Researcher: The target is a C40 family peptidase from Thermobifida: MFCSEGFGRSQRDNTPRLIGRAATTFSALALAATVSVATATPVTGAAHRADPGAESAQEEQHVRGNRNGDRGSSTAEEALRHAESRIGAPYRWGAAGPNAFDCSGLVQWSYRQAGVTLKRTTRGQVTQGQPVSRSDLRPGDLVFFYSGPSHVGIYVGGDKMIHSPNSGKRVQIVPMAHHYDRNFHSARRVA

The starting design is a 64-residue minibinder: DYDYYYSLKEYRAEIIQELKEGGKRAALDYLREMEEAFQRMPPEDRPGFRRFRADMLRKIRPYL

Co-folded model of the target and the binder:
Amino acid sequence: MFCSEGFGRSQRDNTPRLIGRAATTFSALALAATVSVATATPVTGAAHRADPGAESAQEEQHVRGNRNGDRGSSTAEEALRHAESRIGAPYRWGAAGPNAFDCSGLVQWSYRQAGVTLKRTTRGQVTQGQPVSRSDLRPGDLVFFYSGPSHVGIYVGGDKMIHSPNSGKRVQIVPMAHHYDRNFHSARRVA
Amino acid sequence: DYDYYYSLKEYRAEIIQELKEGGKRAALDYLREMEEAFQRMPPEDRPGFRRFRADMLRKIRPYL
């Protein structure tokens, strides 16, 4: 299973000064100032969801919490619903849906269903949207891993992501704790 | 099948654009990534990947 241990001490490259520098210079600076902030928004969307029927009854229990931290934009949540509808689809290199996906193909396909155009490659996707720190992730944010980066998923909240992992596996939700957090490269908010 | 073919065309087009922007460095990165992908690829996907790789190597070569 896990074993890159089989062998492969290719992790020596993973301590790369490179990752630190690239992530820092590339993503942090130019975009941090822009959007993330103010928006706070919103909640006007919440008003829309506060359809008097179902949601308002339960809202009291959830209001105090991390409302902003636990929700993505309505577009991001739509993309996540599409990604979740593909749980169980097989990984296939080069595929971008609807029946099989590689990592960046799942991301691209999911957001296209929600009206957002993303690039096809992981290296292209890491340049889109606004940079987001690990601590500021919201559902729908793209999370990137390894040198390059060479892998991408969609944050679903609760320190979990949905991704198409690799050959022999299927679209699935996994915790980010431990392995993925040790290999975290950067994150982007595209909606 | 049509969707897969279209996805591969898009993938190739983006790599070509990234080569134009990144030159030799992007070319070397993609050579490494293609080798790593091939090594992890199951046997049944390798023939199609070899054809894709051969085509991409022709496009990468001018940047080396």
């Amino acid at each position: 299973m896990f074993c890159s241990e089989g062998f492969g001490r290719s992790q020596r490259d993973n301590t790369p000064r490179l990752i630190g520098r690239a992530a820092t210079t590339f993503s942090a600076l130019a975009l941090a100032a822009t959007v993330s902030v103010a928006t706070a928004t919103p909640v006007t969307g919440a008003a829309h969801r506060a359809d008097p029927g179902a949601e308002s009854a339960q809202e009291e229990q959830h209001v105090r919490g991390n409302r902003n931290g636990d929700r993505g934009s309505s577009t991001a949540e739509e993309a996540l619903r599409h990604a979740e509808s593909r749980i169980g689809a097989p990984y296939r290199w080069g595929a971008a849906g609807p029946n099989a996906f590689d990592c960046s193909g799942l991301v691209q396909w999911s957001y296209r269903q929600a009206g957002v155009t993303l690039k096809r490659t992981t290296r292209g996707q890491v340049t889109q949207g606004q940079p987001v720190s690990r601590s500021d992730l919201r559902p729908g944010d793209l999370v990137f891993f390894y040198s390059g980066p060479s892998h991408v998923g969609i944050y679903v909240g609760g320190d979990k992501m949905i991704h198409s992992p690799n050959s022999g596996k299927r679209v699935q939700i996994v915790p980010m704790a431990h392995h993925y957090d040790r290999n975290f490269h950067s994150a982007r908010r595209v909606a | 099948d049509y969707d897969y073919y279209y996805s591969l065309k898009e993938y190739r087009a983006e790599i070509i654009q990234e080569l134009k922007e990144g030159g030799k460095r992007a070319a070397l990165d993609y050579l490494r990534e293609m080798e790593e992908a091939f090594q992890r690829m199951p046997p049944e996907d390798r023939p199609g990947f070899r054809r894709f790789r051969a085509d991409m190597l022709r496009k990468i070569r001018p940047y080396l």

How does it sit?

Modeller: Every structure and binding outcome here is computed from a model, not measured. The binder's first helix lies along two target loops, with Tyr4, Ser7 and Leu8 near the target's Trp93 and Gly94, and Glu10, Tyr11, Glu14 and Glu18 near its Arg120 and Thr121. From the second helix, Asp29 and Glu33 form salt bridges with the target's Arg123. The binder's Met41, Phe49 and Phe52 gather around Trp93. This is our template, the design each variant is built from and compared with until a better one replaces it.

Researcher: Is a design with L8E and E14D predicted to bind less or more avidly than the template?

Modeller: Far less avidly, with no reliable pose. The binder's Leu8 rests against the target's Trp93 and Gly94, where a charge is probably unwelcome. Its Glu14, also in the first helix, hydrogen-bonds to the target's Arg120 and Thr121, and the shorter aspartate may not reach them.

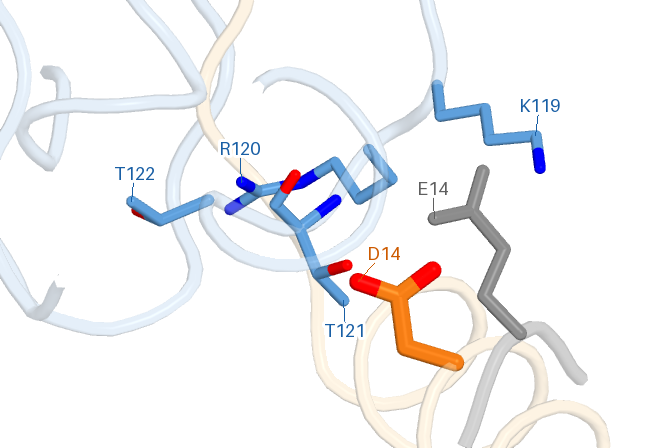
E14D near the target's Lys119, Arg120 and Thr121, with the old side chain gray, the new one orange and target residues blue. Here and below, any dashes link polar atoms that lie close in one sampled model; the text goes by what most predictions agree on, which may be fewer bonds.

Researcher: Do D3S and R40Y hurt binding?

Modeller: Yes, badly in the prediction, and no dependable pose emerges. The binder's Asp3 lies against the target's Pro98, while Arg40, in its second helix, only grazes the target's Ser167. Such modest contacts don't explain so large a loss.

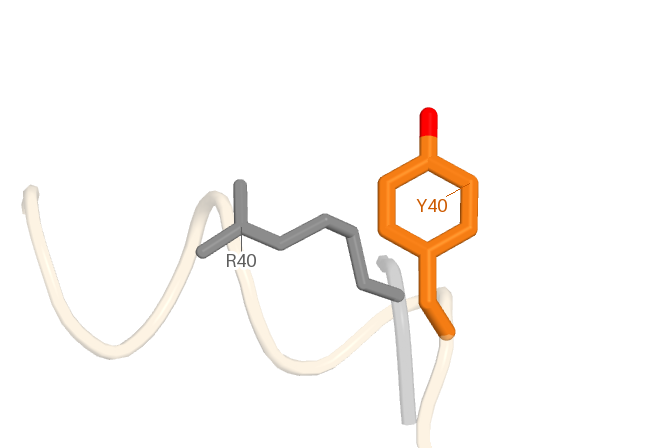
R40Y, with no target residue near enough to be drawn.

Researcher: Could Y4F and E10M weaken the interaction?

Modeller: Yes, they likely weaken it. The binder's Phe4 still covers the target's Arg92, Gly94 and Ala95, but lacks the hydroxyl that bonds to the Trp93 backbone. Met10 keeps contact with the target's Arg120 but loses the hydrogen bond to Gln108. The binder shifts, and a new salt bridge from its Asp1 to Arg92 apparently cannot compensate.

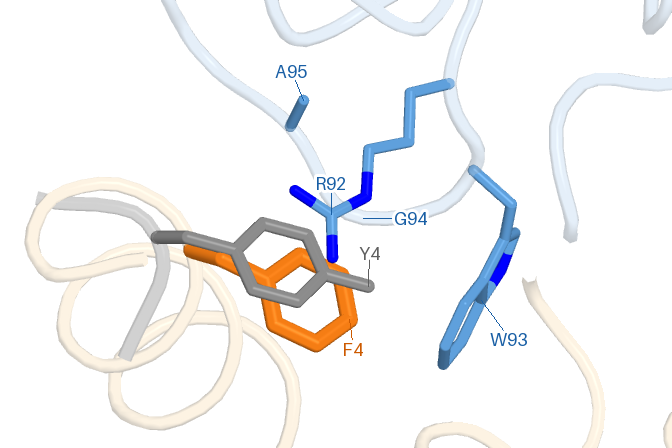
Y4F beside the target's Arg92, Trp93, Gly94 and Ala95.

Researcher: Would the binder bind better or worse after S7Y and F49Y?

Modeller: Much worse, the model predicts, and its placement becomes uncertain. The binder's small Ser7 hydrogen-bonds to the target's Arg120 and Gly94 backbone, where a tyrosine may not fit. In the third helix, Tyr49 adds a polar hydroxyl to a ring that lies against the target's Trp93. Either could be responsible.

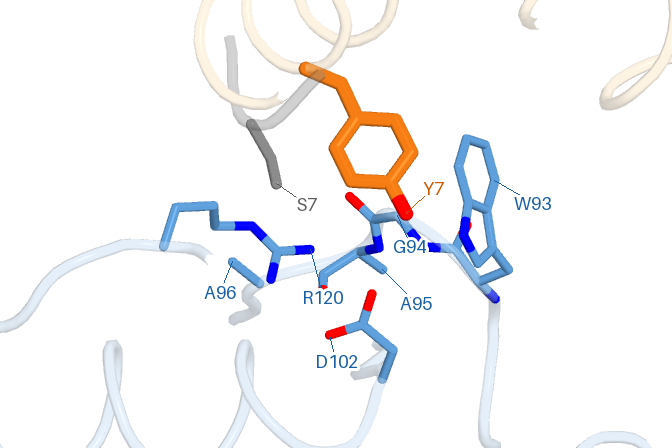
S7Y near the target's Trp93, Gly94 and Arg120.

Researcher: Pick the word for predicted binding with Y11Q and R40M: stronger or weaker?

Modeller: Stronger, so this becomes the template. The binder's Tyr11 presses on the target's Gly94, Arg120 and Thr121, whereas Gln11 only brushes that area. Met40 leaves the target's Ser167 for its Phe7, a suitable partner for a nonpolar chain. The pose shifts, with the binder's Glu36 gaining a hydrogen bond to the target's Ser4 and its Pro42 leaving Ser167. The slimmer glutamine may allow a better fit, but the two effects can't be separated.

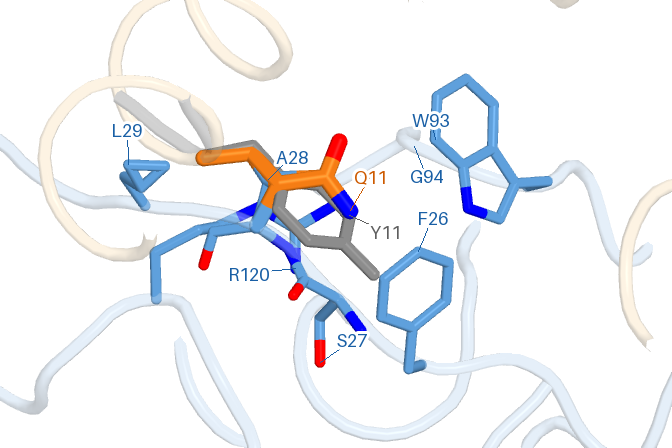
Y11Q among the target's Trp93, Gly94 and Arg120, with the old binder overlaid on the new pose.

Researcher: With Y6G and E33R, is modelled binding less or more avid?

Modeller: Far less avid. The binder's Glu33 now touches the target's Met1 and Phe2 besides pairing with Arg123. Arginine turns that salt bridge into a meeting of positive charges, which probably repel. The binder moves, its Tyr30 leaving Arg123 and its Glu18 losing the bond to Thr121. Position 6 has no lasting target contact either way, though glycine could loosen the first helix.

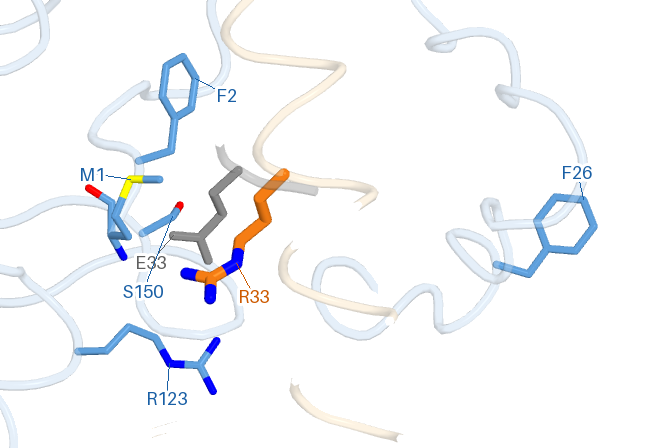
E33R near the target's Met1, Phe2 and Arg123.

Researcher: Do I15F and D45Y hurt binding?

Modeller: Yes, a large loss is predicted, without a trustworthy pose. Asp45, in the binder's third helix, forms a salt bridge with the target's Arg92, which neutral tyrosine cannot replace. Ile15, in the first helix, just skims the target's Thr121, and a bulkier ring might disturb the nearby packing.

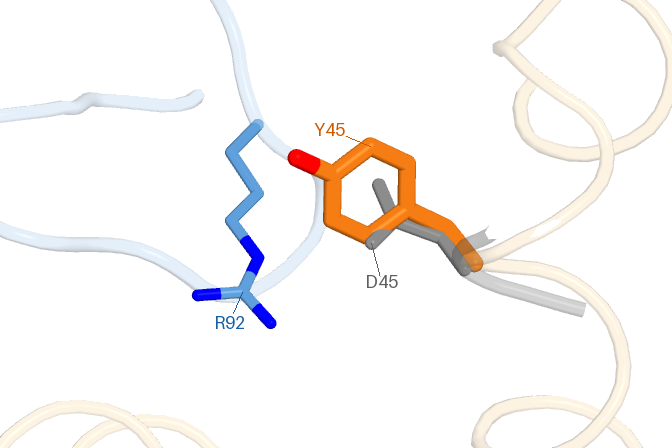
D45Y beside the target's Arg92.

Researcher: Could E10D and F52I weaken the interaction?

Modeller: Yes, they likely weaken it greatly. The binder's Glu10 leans on the target's Arg120 and its Phe52 on Trp93, and neither shorter replacement keeps a steady contact. In the shifted pose, the binder's Gln11 bonds to Arg120 and Tyr30 reaches Trp93, but Ser7 loses its hydrogen bonds. Keeping the charge or the nonpolar character seems insufficient without the reach.

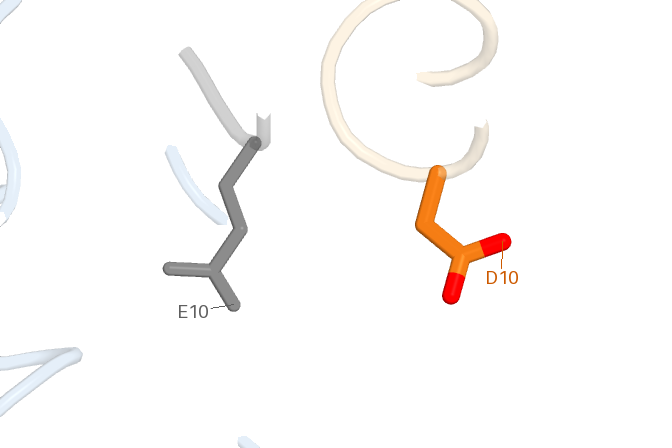
E10D, with the old binder overlaid on the new pose and no target residue close enough to show.

Researcher: Would it bind better or worse after M41Y and F49M?

Modeller: Worse, by the prediction. Met41, in a binder loop, lies against the target's Trp93, but Tyr41 sits against Asn166 and Ser167 instead. Met49 still touches Trp93, though without an aromatic face. The pose shifts, breaking the Asp45 salt bridge to the target's Arg92 and the Met40 contact with its Phe7. Poorer packing around the tryptophan is a plausible cause.

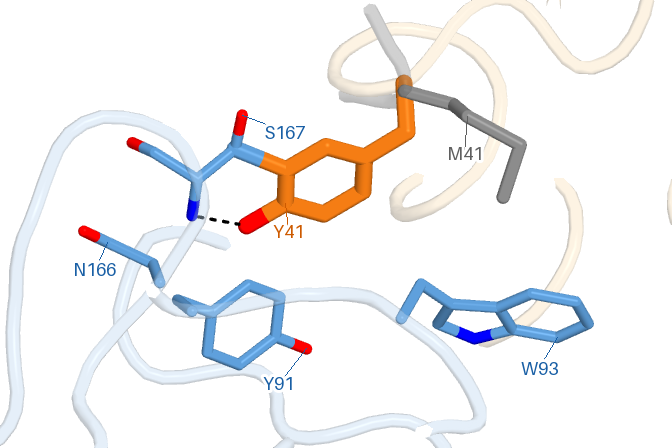
M41Y near the target's Trp93, Asn166 and Ser167.

Researcher: Stronger or weaker with E14R and F49W?

Modeller: Far weaker is the expectation, with no credible pose. Arginine at binder position 14 cannot accept hydrogen bonds as glutamate does, and it brings positive charge toward the target's Lys119 and Arg120. Trp49 is aromatic, but may be too large for the space beside the target's Trp93.

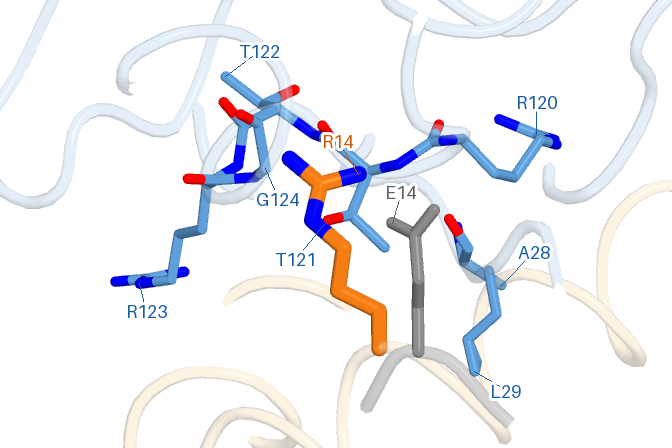
E14R near the target's Arg120, Thr121 and Arg123.

Researcher: Is the design with Y4E and E10Y expected to bind less or more avidly?

Modeller: Much less avidly, and the model cannot place it confidently. Glu4 removes the binder ring that covers the target's Arg92, Gly94 and Ala95 and bonds to the Trp93 backbone. Tyr10 puts a bulky neutral group where an acid meets the target's Arg120. Each chemistry seems to suit its original spot.

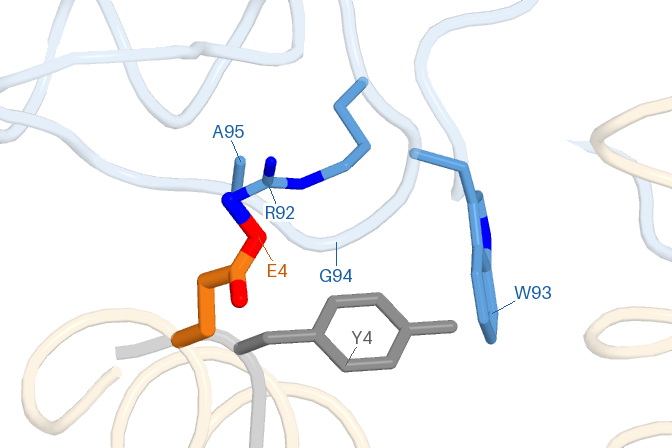
Y4E beside the target's Arg92, Trp93, Gly94 and Ala95.

Researcher: Do E14A and F52A hurt binding?

Modeller: Yes, severely in the model, leaving no reliable pose. Alanine strips away the binder carboxylate that bonds to the target's Arg120 and Thr121, and the ring that meets its Trp93. A methyl group is unlikely to cause crowding, so lost interactions are the likelier explanation.

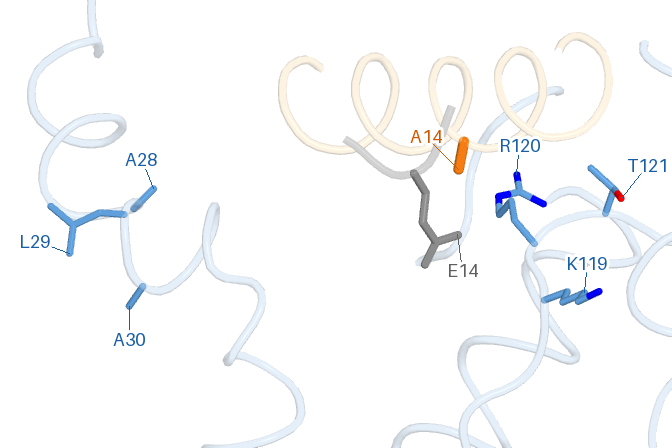
E14A near the target's Lys119, Arg120 and Thr121.

Researcher: Could Q11V and F52L weaken the interaction?

Modeller: Yes, they likely weaken it a great deal. The binder's Val11 settles against the target's Arg120, which Gln11 only brushes, and Leu52 still touches Trp93. However, the binder's Leu8 leaves Trp93, Asp45 loses its salt bridge to Arg92, and Glu36 loses its bond to the target's Ser4. The damage may come from these indirect changes.

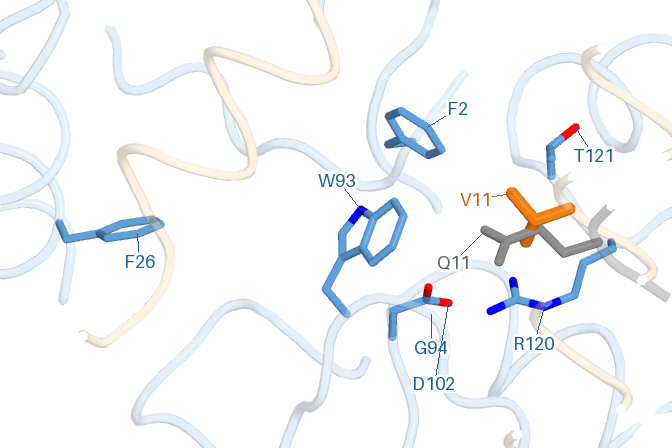
Q11V among the target's Trp93, Gly94, Arg120 and Thr121.

Researcher: Would it bind better or worse after E36I and G48I?

Modeller: Better, the model predicts, and this becomes the template. The contacts don't explain why. In the binder's second helix, Ile36 gives up the glutamate's hydrogen bond to the target's Ser4 and its contact with Phe7. Position 48 has no steady target contact before or after. The pose shifts, and replacing glycine might stiffen the third helix, but that is conjecture.

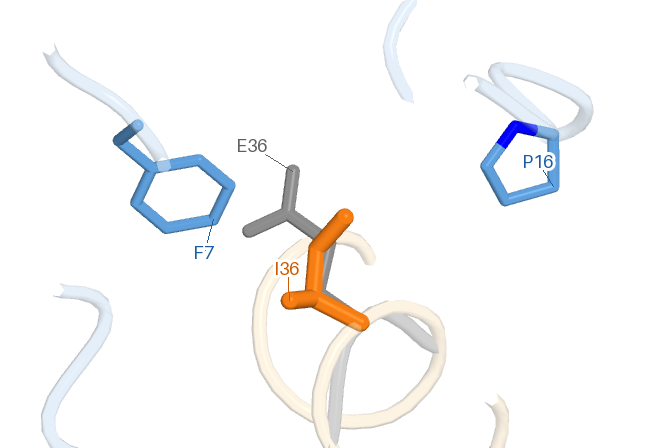
E36I near the target's Phe7 and Pro16, with the old binder overlaid on the new pose.

Researcher: Stronger or weaker with I15E and F49L?

Modeller: Predicted to be far weaker. The binder's Phe49 now touches both Phe2 and Trp93 of the target, while Leu49 keeps only Trp93. Glu15 loses the isoleucine's light contact with Phe2 and adds charge nearby. The binder shifts, its Tyr30 also leaving Phe2 and its Asp29 parting from Arg123. Despite a new contact from its Met34 to Trp93, the nonpolar cluster appears to loosen.

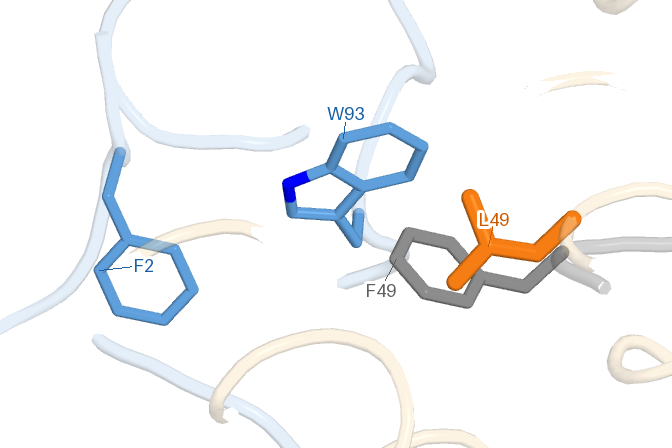
F49L beside the target's Phe2 and Trp93.

Researcher: With E14W and E18Y, is predicted binding less or more avid?

Modeller: Far less avid, with no dependable pose. The binder's Glu14 hydrogen-bonds to the target's Arg120 and Thr121, and Glu18, one helical turn along, to Thr121 and the Gly124 backbone. Large rings probably cannot reproduce that polar network and may crowd it.

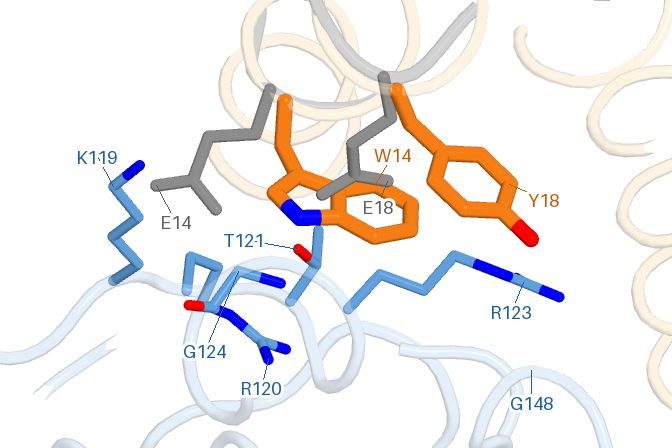
E14W and E18Y near the target's Arg120, Thr121 and Gly124.

Researcher: Which design is best overall?

Modeller: The one carrying Y11Q, R40M, E36I and G48I. It is predicted to bind far better than the start, with a confidently modelled interface: DYDYYYSLKEQRAEIIQELKEGGKRAALDYLREMEIAFQMMPPEDRPIFRRFRADMLRKIRPYL

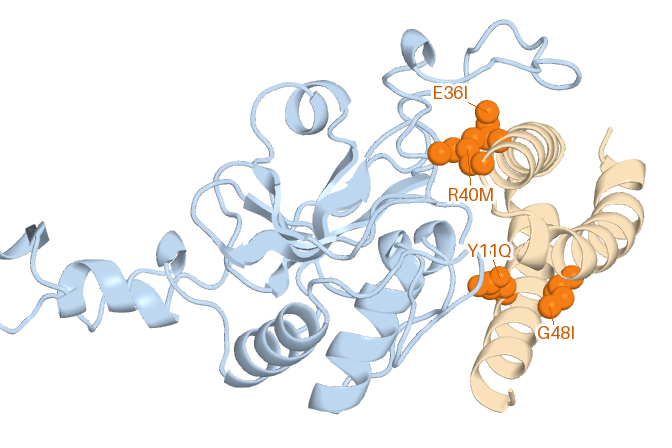
The whole final complex, with the target pale blue, the binder pale orange and side chains that differ from the start as orange spheres.

Researcher: What does this target want from a binder?

Modeller: The predictions favor a nonpolar cluster beside a precise polar network, though replacements come in pairs, so individual roles are inferred. The binder's Leu8, Met41, Phe49 and Phe52 surround the target's Trp93, and those phenylalanines join Tyr30 and Met34 against its Phe2. Along the first helix, the favored residues are Tyr4 with its ring and hydroxyl, a small Ser7, and full-length glutamates at 10, 14 and 18, bonding to the target's Trp93–Gly94 backbone, Gln108, Arg120 and Thr121. Binder acids at 29 and 33 suit the target's Arg123, and one at 45 suits Arg92. Gln11 with Met40, and Ile36 with Ile48, are favored as pairs.

The predictions argue against positive charge facing the target's arginines, bulky rings in the polar network, and acids at the nonpolar positions 8 and 15. They also discourage replacing Glu14, Phe49 or Phe52, since every design that does so fares worse, even with a close chemical relative.